# Mutating a minibinder against a protein-tyrosine-phosphatase

Our target was a protein-tyrosine-phosphatase from Percomorphaceae.

Target sequence: MISPPPPPPPPPQTLNSVTPHLDVEECSISLMPRNREKNRSMDVLPPDRSLAFLVTAEGEGSNYINAALADSFLRPAAFVVTPHPLPGTTTDFWRLLYDYGCTSVVMLNQLNQSNSAWPCLQYWPEPGLQQFGPMTVELLTRTADDDVIIRLFRVQNITRVREEHIMKIKYRFN

Starting binder: MSVVSFVDLALARLAWVFDRYDDSDDDDAYERALRRAIRPLRRRMREEFGDDAGPVLFVFPRRRRR

Here is the predicted structure of the unmutated complex.
């Protein structure tokens, strides 16, 4: 049996709680001057009430990332929705995954470096291992079929070595 | 359709899969279901926006089971 059919879209109030919206008055944190460079575009901003804040460690100056918490049908704050990372926010993206205990990332877009005002650059290590600030990220496996690539990563935070900071993350890419 | 509307559609489809397998031990079934949901969403995104839309990632916490 193939998977069940998709559910209908959620009601409008759920839409406000699960998606970024364009009401600039409700996005005041995203629009602060110090956070401006951390937004890929002004068209996709999280409302203040849905922001997914980074955990600020000693010596870290900013807890902002353009990312919103969203509910599933069964669980509040089950998802994080965030634009494709910029070169300047890639470290923050890996911090986000670690801070929220995230184990899966679904990426529907393709990488795009050429001729685009909004390049979507590779934000993961391939091959091997890369350090992103305090985050160590290592590609463990890569499995591909016709349309979908699944990558498994180990993610560690070197400033919190005494805790179980190792996470396995699966990506899906086309 | 708008980017926001597509994100809502995609989130609803992905949330359905996530919730159905939230307490499941069968990771292979979960991944197959997720793959089946992703393909039409990716196709729809290309049809509606091409490559120039502001792409959005959907990031999930650890499933409750295990």
């Amino acid at each position: 049996m193939i998977s069940p059919p998709p559910p209908p879209p959620p009601p409008p109030q759920t839409l406000n709680s699960v998606t970024p919206h364009l009401d600039v008055e409700e996005c005041s944190i995203s629009l602060m001057p110090r956070n401006r460079e951390k937004n890929r575009s002004m068209d996709v901003l999280p409302p203040d009430r849905s922001l997914a804040f980074l955990v600020t460690a000693e010596g870290e100056g900013s807890n902002y990332i353009n990312a919103a918490l969203a509910d599933s049908f069964l669980r509040p704050a089950a998802f994080v929705v965030t634009p494709h990372p910029l070169p300047g926010t890639t470290t923050d993206f890996w911090r986000l995954l670690y801070d929220y205990g995230c184990t899966s990332v679904v990426m529907l877009n393709q990488l795009n470096q050429s001729n685009s005002a909004w390049p979507c650059l590779q934000y993961w290590p391939e091959p091997g291992l890369q350090q992103f600030g305090p985050m160590t990220v290592e590609l463990l496996t890569r499995t591909a079929d016709d349309d979908v690539i699944i990558r498994l990563f180990r993610v560690q935070n070197i400033t919190r070595v005494r805790e179980e900071h190792i996470m396995k993350i699966k990506y899906r890419f086309n | 359709m708008s980017v926001v509307s597509f994100v809502d559609l995609a989130l609803a489809r992905l949330a359905w899969v996530f919730d159905r397998y939230d307490d499941s031990d069968d990771d292979d079934a979960y991944e197959r279901a997720l793959r089946r949901a992703i393909r039409p969403l990716r196709r729809r995104m290309r049809e509606e926006f091409g490559d120039d839309a502001g792409p959005v990632l959907f990031v999930f916490p650890r499933r409750r089971r295990r």

Every structure and binding change here was computed, and none was observed experimentally.

## Arg39 to Ser, Leu41 to Tyr

These substitutions sharply reduced predicted affinity. In the binder's second helix, Arg39 had formed salt bridges with the target's Asp145 and Asp147, and Leu41 had rested against its Leu108. Neither replacement kept a steady contact, so either could have been responsible.

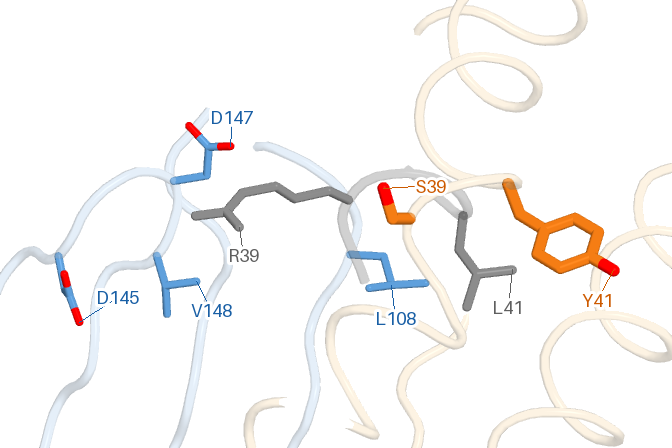
Arg39 to Ser and Leu41 to Tyr near Leu108, Asp145 and Asp147, with old side chains gray, new ones orange and target residues blue. These views use one predicted model apiece and draw its polar contacts as dashes; a bond that most other predictions lack is treated as absent in the text.

## Leu41 to Ile, Arg62 to His

After these mutations, the modelled binder held on more loosely than the starting design. Ile41 still met the target's Leu108, and His62, in the tail, kept the contacts with its Gly101 and Thr103. The binder's Asp8 lost the target's Thr19, but the local contacts explained little.

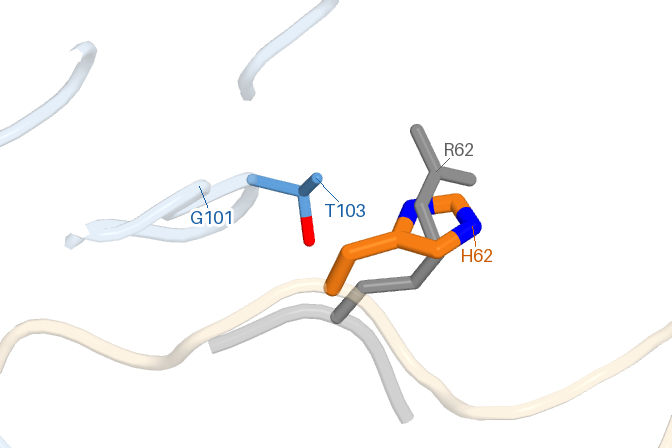
Arg62 to His, with target Gly101 and Thr103.

## Tyr30 to Leu, Arg36 to Lys

So here was the deal with this mutant: it was predicted to bind about the same. In the second helix, Tyr30 had only grazed the target's Ser104, and Arg36 had no steady partner. Their replacements had none either, so apparently little was at stake.

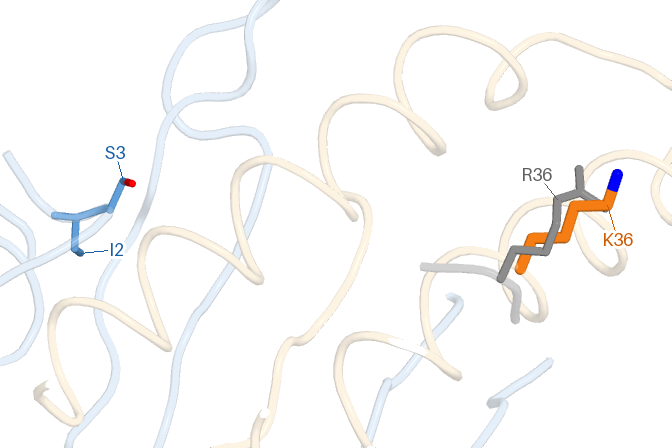
Arg36 to Lys, with target Ile2 and Ser3.

## Leu57 to Ile, Phe60 to Ala

This mutant was predicted to bind less avidly than the starting design. Both positions lay in the binder's strand. Leu57 had nestled among the target's Phe93, Val105 and Met107, and Phe60 against its Phe79 and Val106. Both replacements made only glancing contact and lost their backbone hydrogen bonds, suggesting a loosened strand.

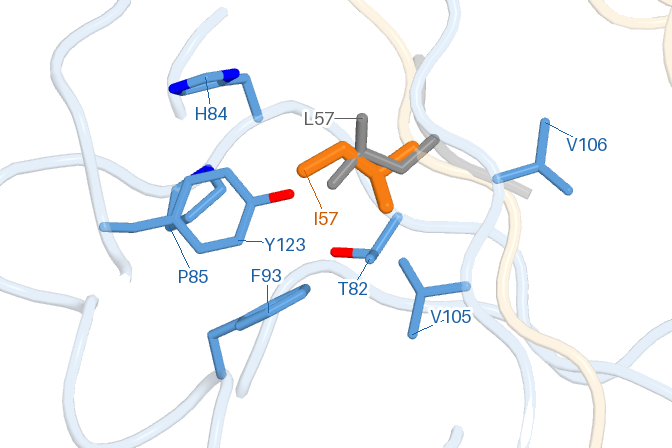
Leu57 to Ile, with target Thr82, Phe93 and Val105.

## Val59 to Tyr

The computed verdict here was a probable impairment. Val59 had bonded to the backbone of the target's Val80 and faced its Leu97, Cys102 and Val105. Tyrosine instead picked up target Val81, Val106 and Leu108, the partners of the binder's Phe58. I inferred that the ring did not fit and the strand slipped.

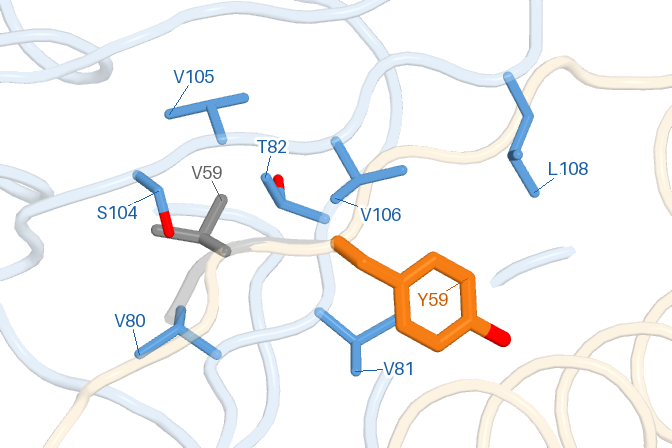
Val59 to Tyr, with target Val80, Val81, Val106 and Leu108.

## Leu57 to Gln

This substitution was neutral for predicted affinity. Glutamine kept the backbone bond to the target's Thr82, lost contact with its Pro85 and Val105, and added hydrogen bonds to its Asn109 and Tyr123. Those polar bonds plausibly paid for the lost packing.

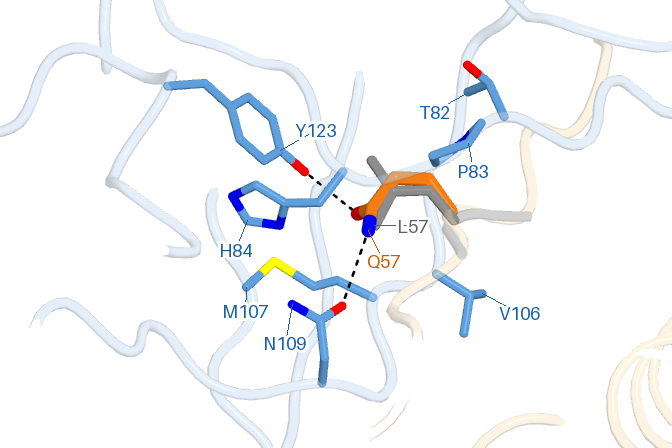
Leu57 to Gln, with target Thr82, Asn109 and Tyr123.

## Phe58 to Val

After this mutation, the computed grip was looser than that of the best design so far, still the starting one. Phe58 had lain against the target's Val81 and Leu108 and bonded to its Val106 backbone. Valine traded all that for target Phe93, and the binder's Pro55 lost its backbone bond to target His84. The large ring seemed to help hold the strand in place.

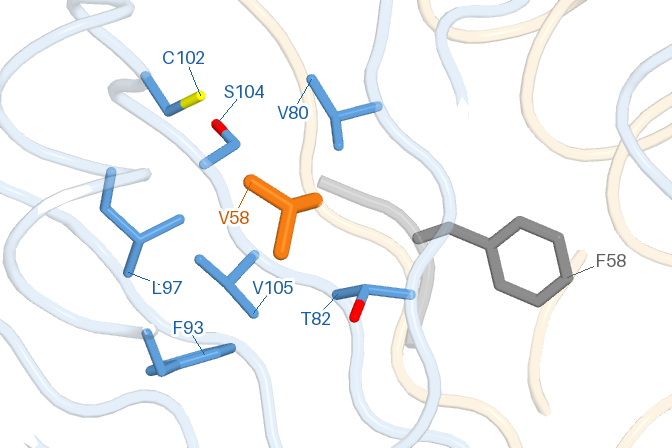
Phe58 to Val, with target Val80, Phe93 and Val105.

## Val59 to Leu, Arg62 to Glu

Here was the story with this pair: it was predicted to bind better, and it became the best design so far. Leu59 kept valine's contacts and also reached the target's Thr82, Phe93 and Leu96. Glu62 swapped a backbone bond with target Gly101 for one to Arg75. Fuller packing of the hydrophobic pocket was an attractive explanation, but neither mutation was tested alone.

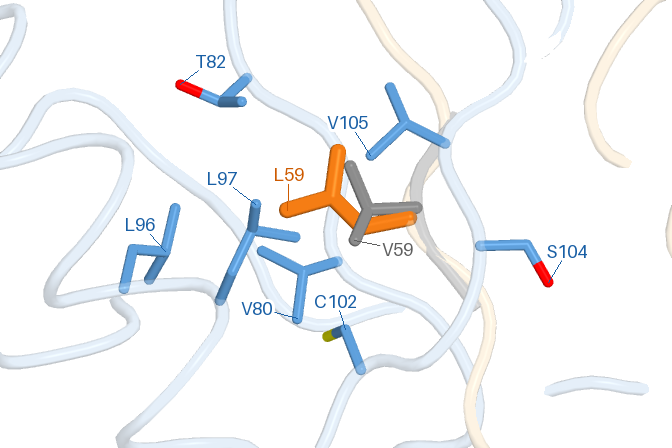
Val59 to Leu, with target Val80, Leu96 and Leu97.

## Leu57 to Val

This mutant was expected to bind about as well as the best design so far, so we kept leucine. Valine lost the target's His84 and Tyr123 but retained its Phe93, Val105 and Met107 and the Thr82 backbone bond. That core apparently sufficed.

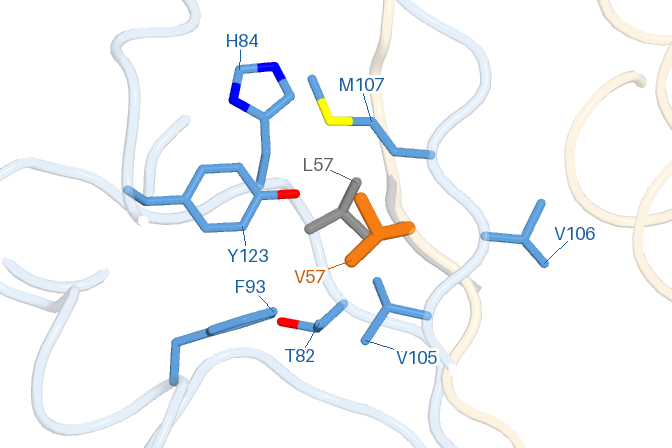
Leu57 to Val, with target Thr82, Phe93 and Met107.

## Leu59 to Phe

For predicted binding, this was a probable setback. Leucine had sat deep in the target's pocket, whereas phenylalanine only brushed its Val80, Ser104, Val105 and Val106 and lost the backbone bond. As with tyrosine, the ring looked too bulky.

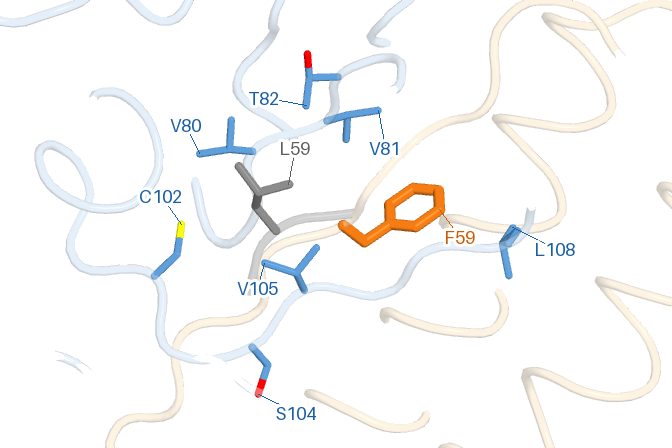
Leu59 to Phe, with target Val80, Ser104 and Val105.

## Arg35 to Ala, Asp51 to Glu

These substitutions enhanced predicted affinity, and we carried both forward. Ala35 gave up a salt bridge to the target's Asp145. In the loop before the strand, Asp51 had only skimmed target Gln110, while Glu51 made a backbone hydrogen bond to Asn112. The binder's Leu14 and Leu41 also settled against target Val106 and Leu108. Whichever mutation helped, that salt bridge appeared dispensable.

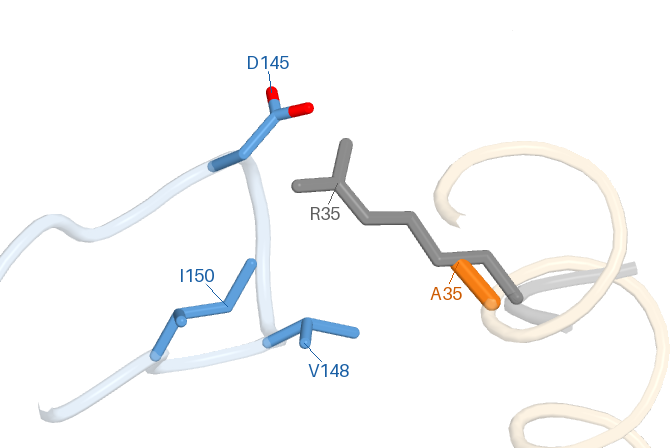
Arg35 to Ala, with target Asp145, Val148 and Ile150.

## Leu34 to Trp, Leu59 to Gln

With these mutations, the binder was predicted to hold on more loosely than the best design so far. Trp34, in the second helix, leaned on the target's Val106, which leucine had scarcely reached. Gln59 kept its backbone bond but lost target Thr82, Phe93 and Leu96. Burying a polar amide there may have been costly, though tryptophan could have shared the blame.

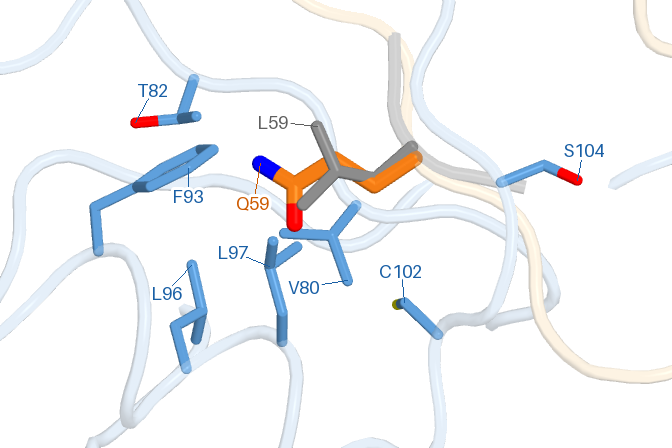
Leu59 to Gln, with target Val80, Phe93 and Leu96.

## Ala10 to Leu

The news on this mutant was that it was predicted to bind far worse. In the first helix, Ala10 had only just reached the target's Leu108. Leucine made firm contact, but the binder's Leu14, Leu41 and Met45 lost target Val106, Leu108 and Asn109, respectively. The added bulk probably crowded out its neighbours.

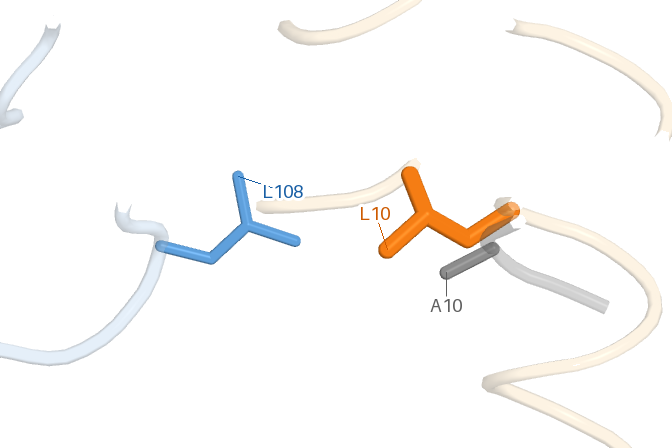
Ala10 to Leu, with target Leu108.

## Asp22 to Glu, Phe60 to Leu

This mutant was expected to bind about as avidly as the best design so far, and was not kept. Glu22, in the first helix, preserved the salt bridge to the target's Arg75. Leu60 lost target Val106 but kept Phe79 and the backbone bonds to Thr103 and Ser104, so the interface changed little.

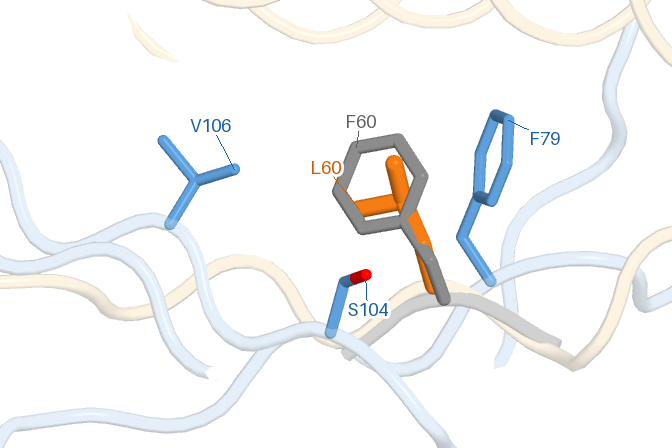
Phe60 to Leu, with target Phe79, Ser104 and Val106.

## Phe60 to Leu

On its own, this was a predicted improvement, and it became the best design so far. Leucine again kept the target's Phe79 and the backbone bonds while losing its Val106, which did not explain the gain. The comparison suggested that Asp22 to Glu had cancelled the benefit in the previous mutant.

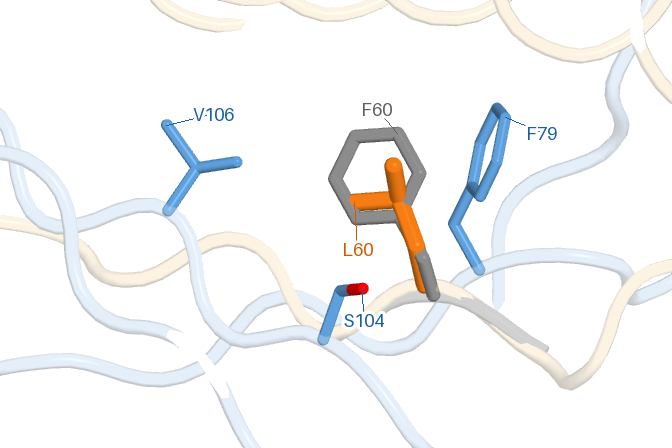
Phe60 to Leu alone, with target Phe79, Ser104 and Val106.

## Ala15 to Leu, Ile38 to Lys

These substitutions greatly reduced predicted affinity. The binder's Ala15 had fitted against the target's Ser72, Phe73 and Phe79, and leucine added Asp71. Lys38 kept isoleucine's contact with target Val106 and added Leu108. Despite the extra contacts, crowding in the first helix or a charge against hydrophobic residues could have hurt.

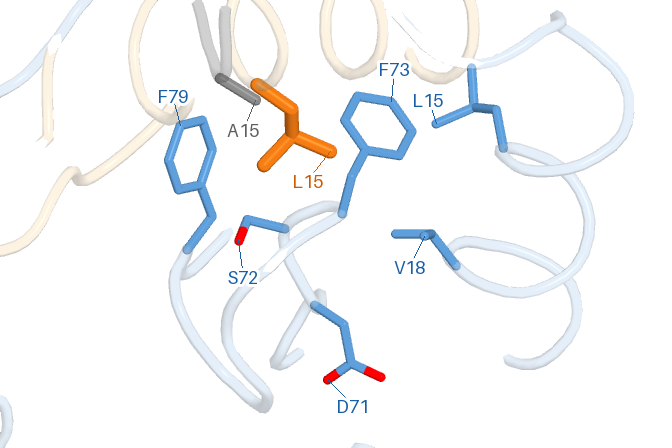
Binder Ala15 to Leu, with target Asp71, Ser72, Phe73 and Phe79.

## Met45 to Phe, Leu57 to Lys

After these mutations, the modelled hold was looser than in the best design so far. Phe45 kept methionine's partners, the target's Leu108 and Asn109. Lys57 gained hydrogen bonds to target His84 and Asn109 but lost Pro85 and Phe93, while the binder's Leu41 and Phe58 lost target Leu108. Neutral glutamine had been tolerated at 57, so I suspected the charge or the new ring at 45.

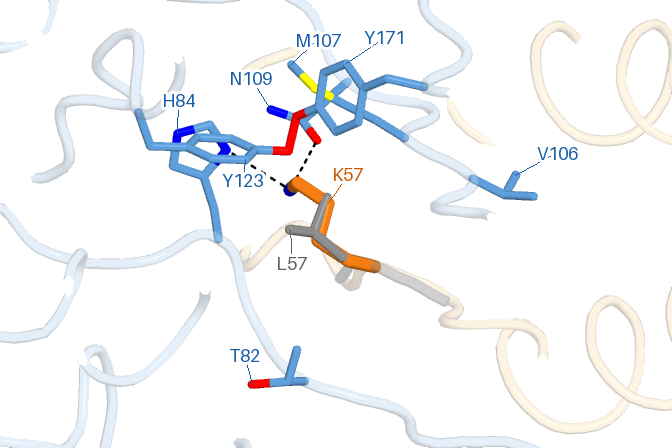
Leu57 to Lys, with target His84, Asn109 and Tyr123.

## What this target wants from a binder

The best design overall carried Arg35 to Ala, Asp51 to Glu, Val59 to Leu, Phe60 to Leu and Arg62 to Glu. It was predicted to bind far better than the starting design.

Final binder: MSVVSFVDLALARLAWVFDRYDDSDDDDAYERALARAIRPLRRRMREEFGEDAGPVLFLLPERRRR

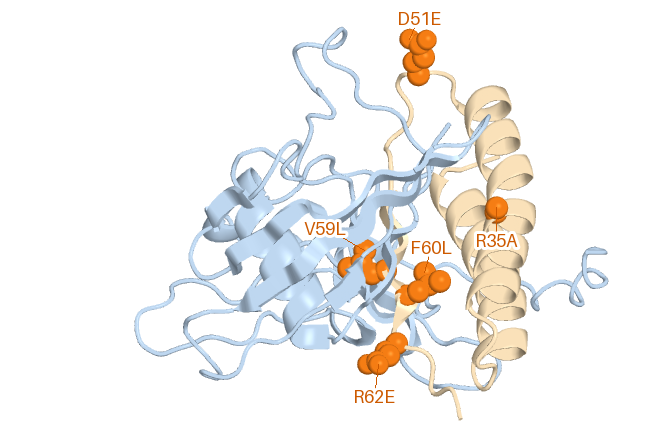
The final complex, with the target pale blue, the binder pale orange and the changed side chains as orange spheres.

So what did the predictions favor? Above all, they favored a binder strand, residues 57 to 60, whose backbone paired with the target's Val80 and Thr82 on one side and its Thr103, Ser104 and Val106 on the other. Position 57 accepted leucine, valine or glutamine, 58 preferred phenylalanine to valine, and the best design had leucine at 59 and 60.

In the helices, they favored keeping alanine at 10 and, less certainly, at 15, with hydrophobic Ile38, Leu41 and Met45 over the target's Val106 and Leu108. The binder's Asp22, Glu31 and Arg39 kept salt bridges to the target's Arg75, Lys170 and Asp147, respectively.

The clearest things to avoid were aromatic rings at 59, a small side chain at 58 and bulk at 10. Lysine at 38 or 57 and glutamine at 59 were also suspect, although each was tried only alongside another mutation.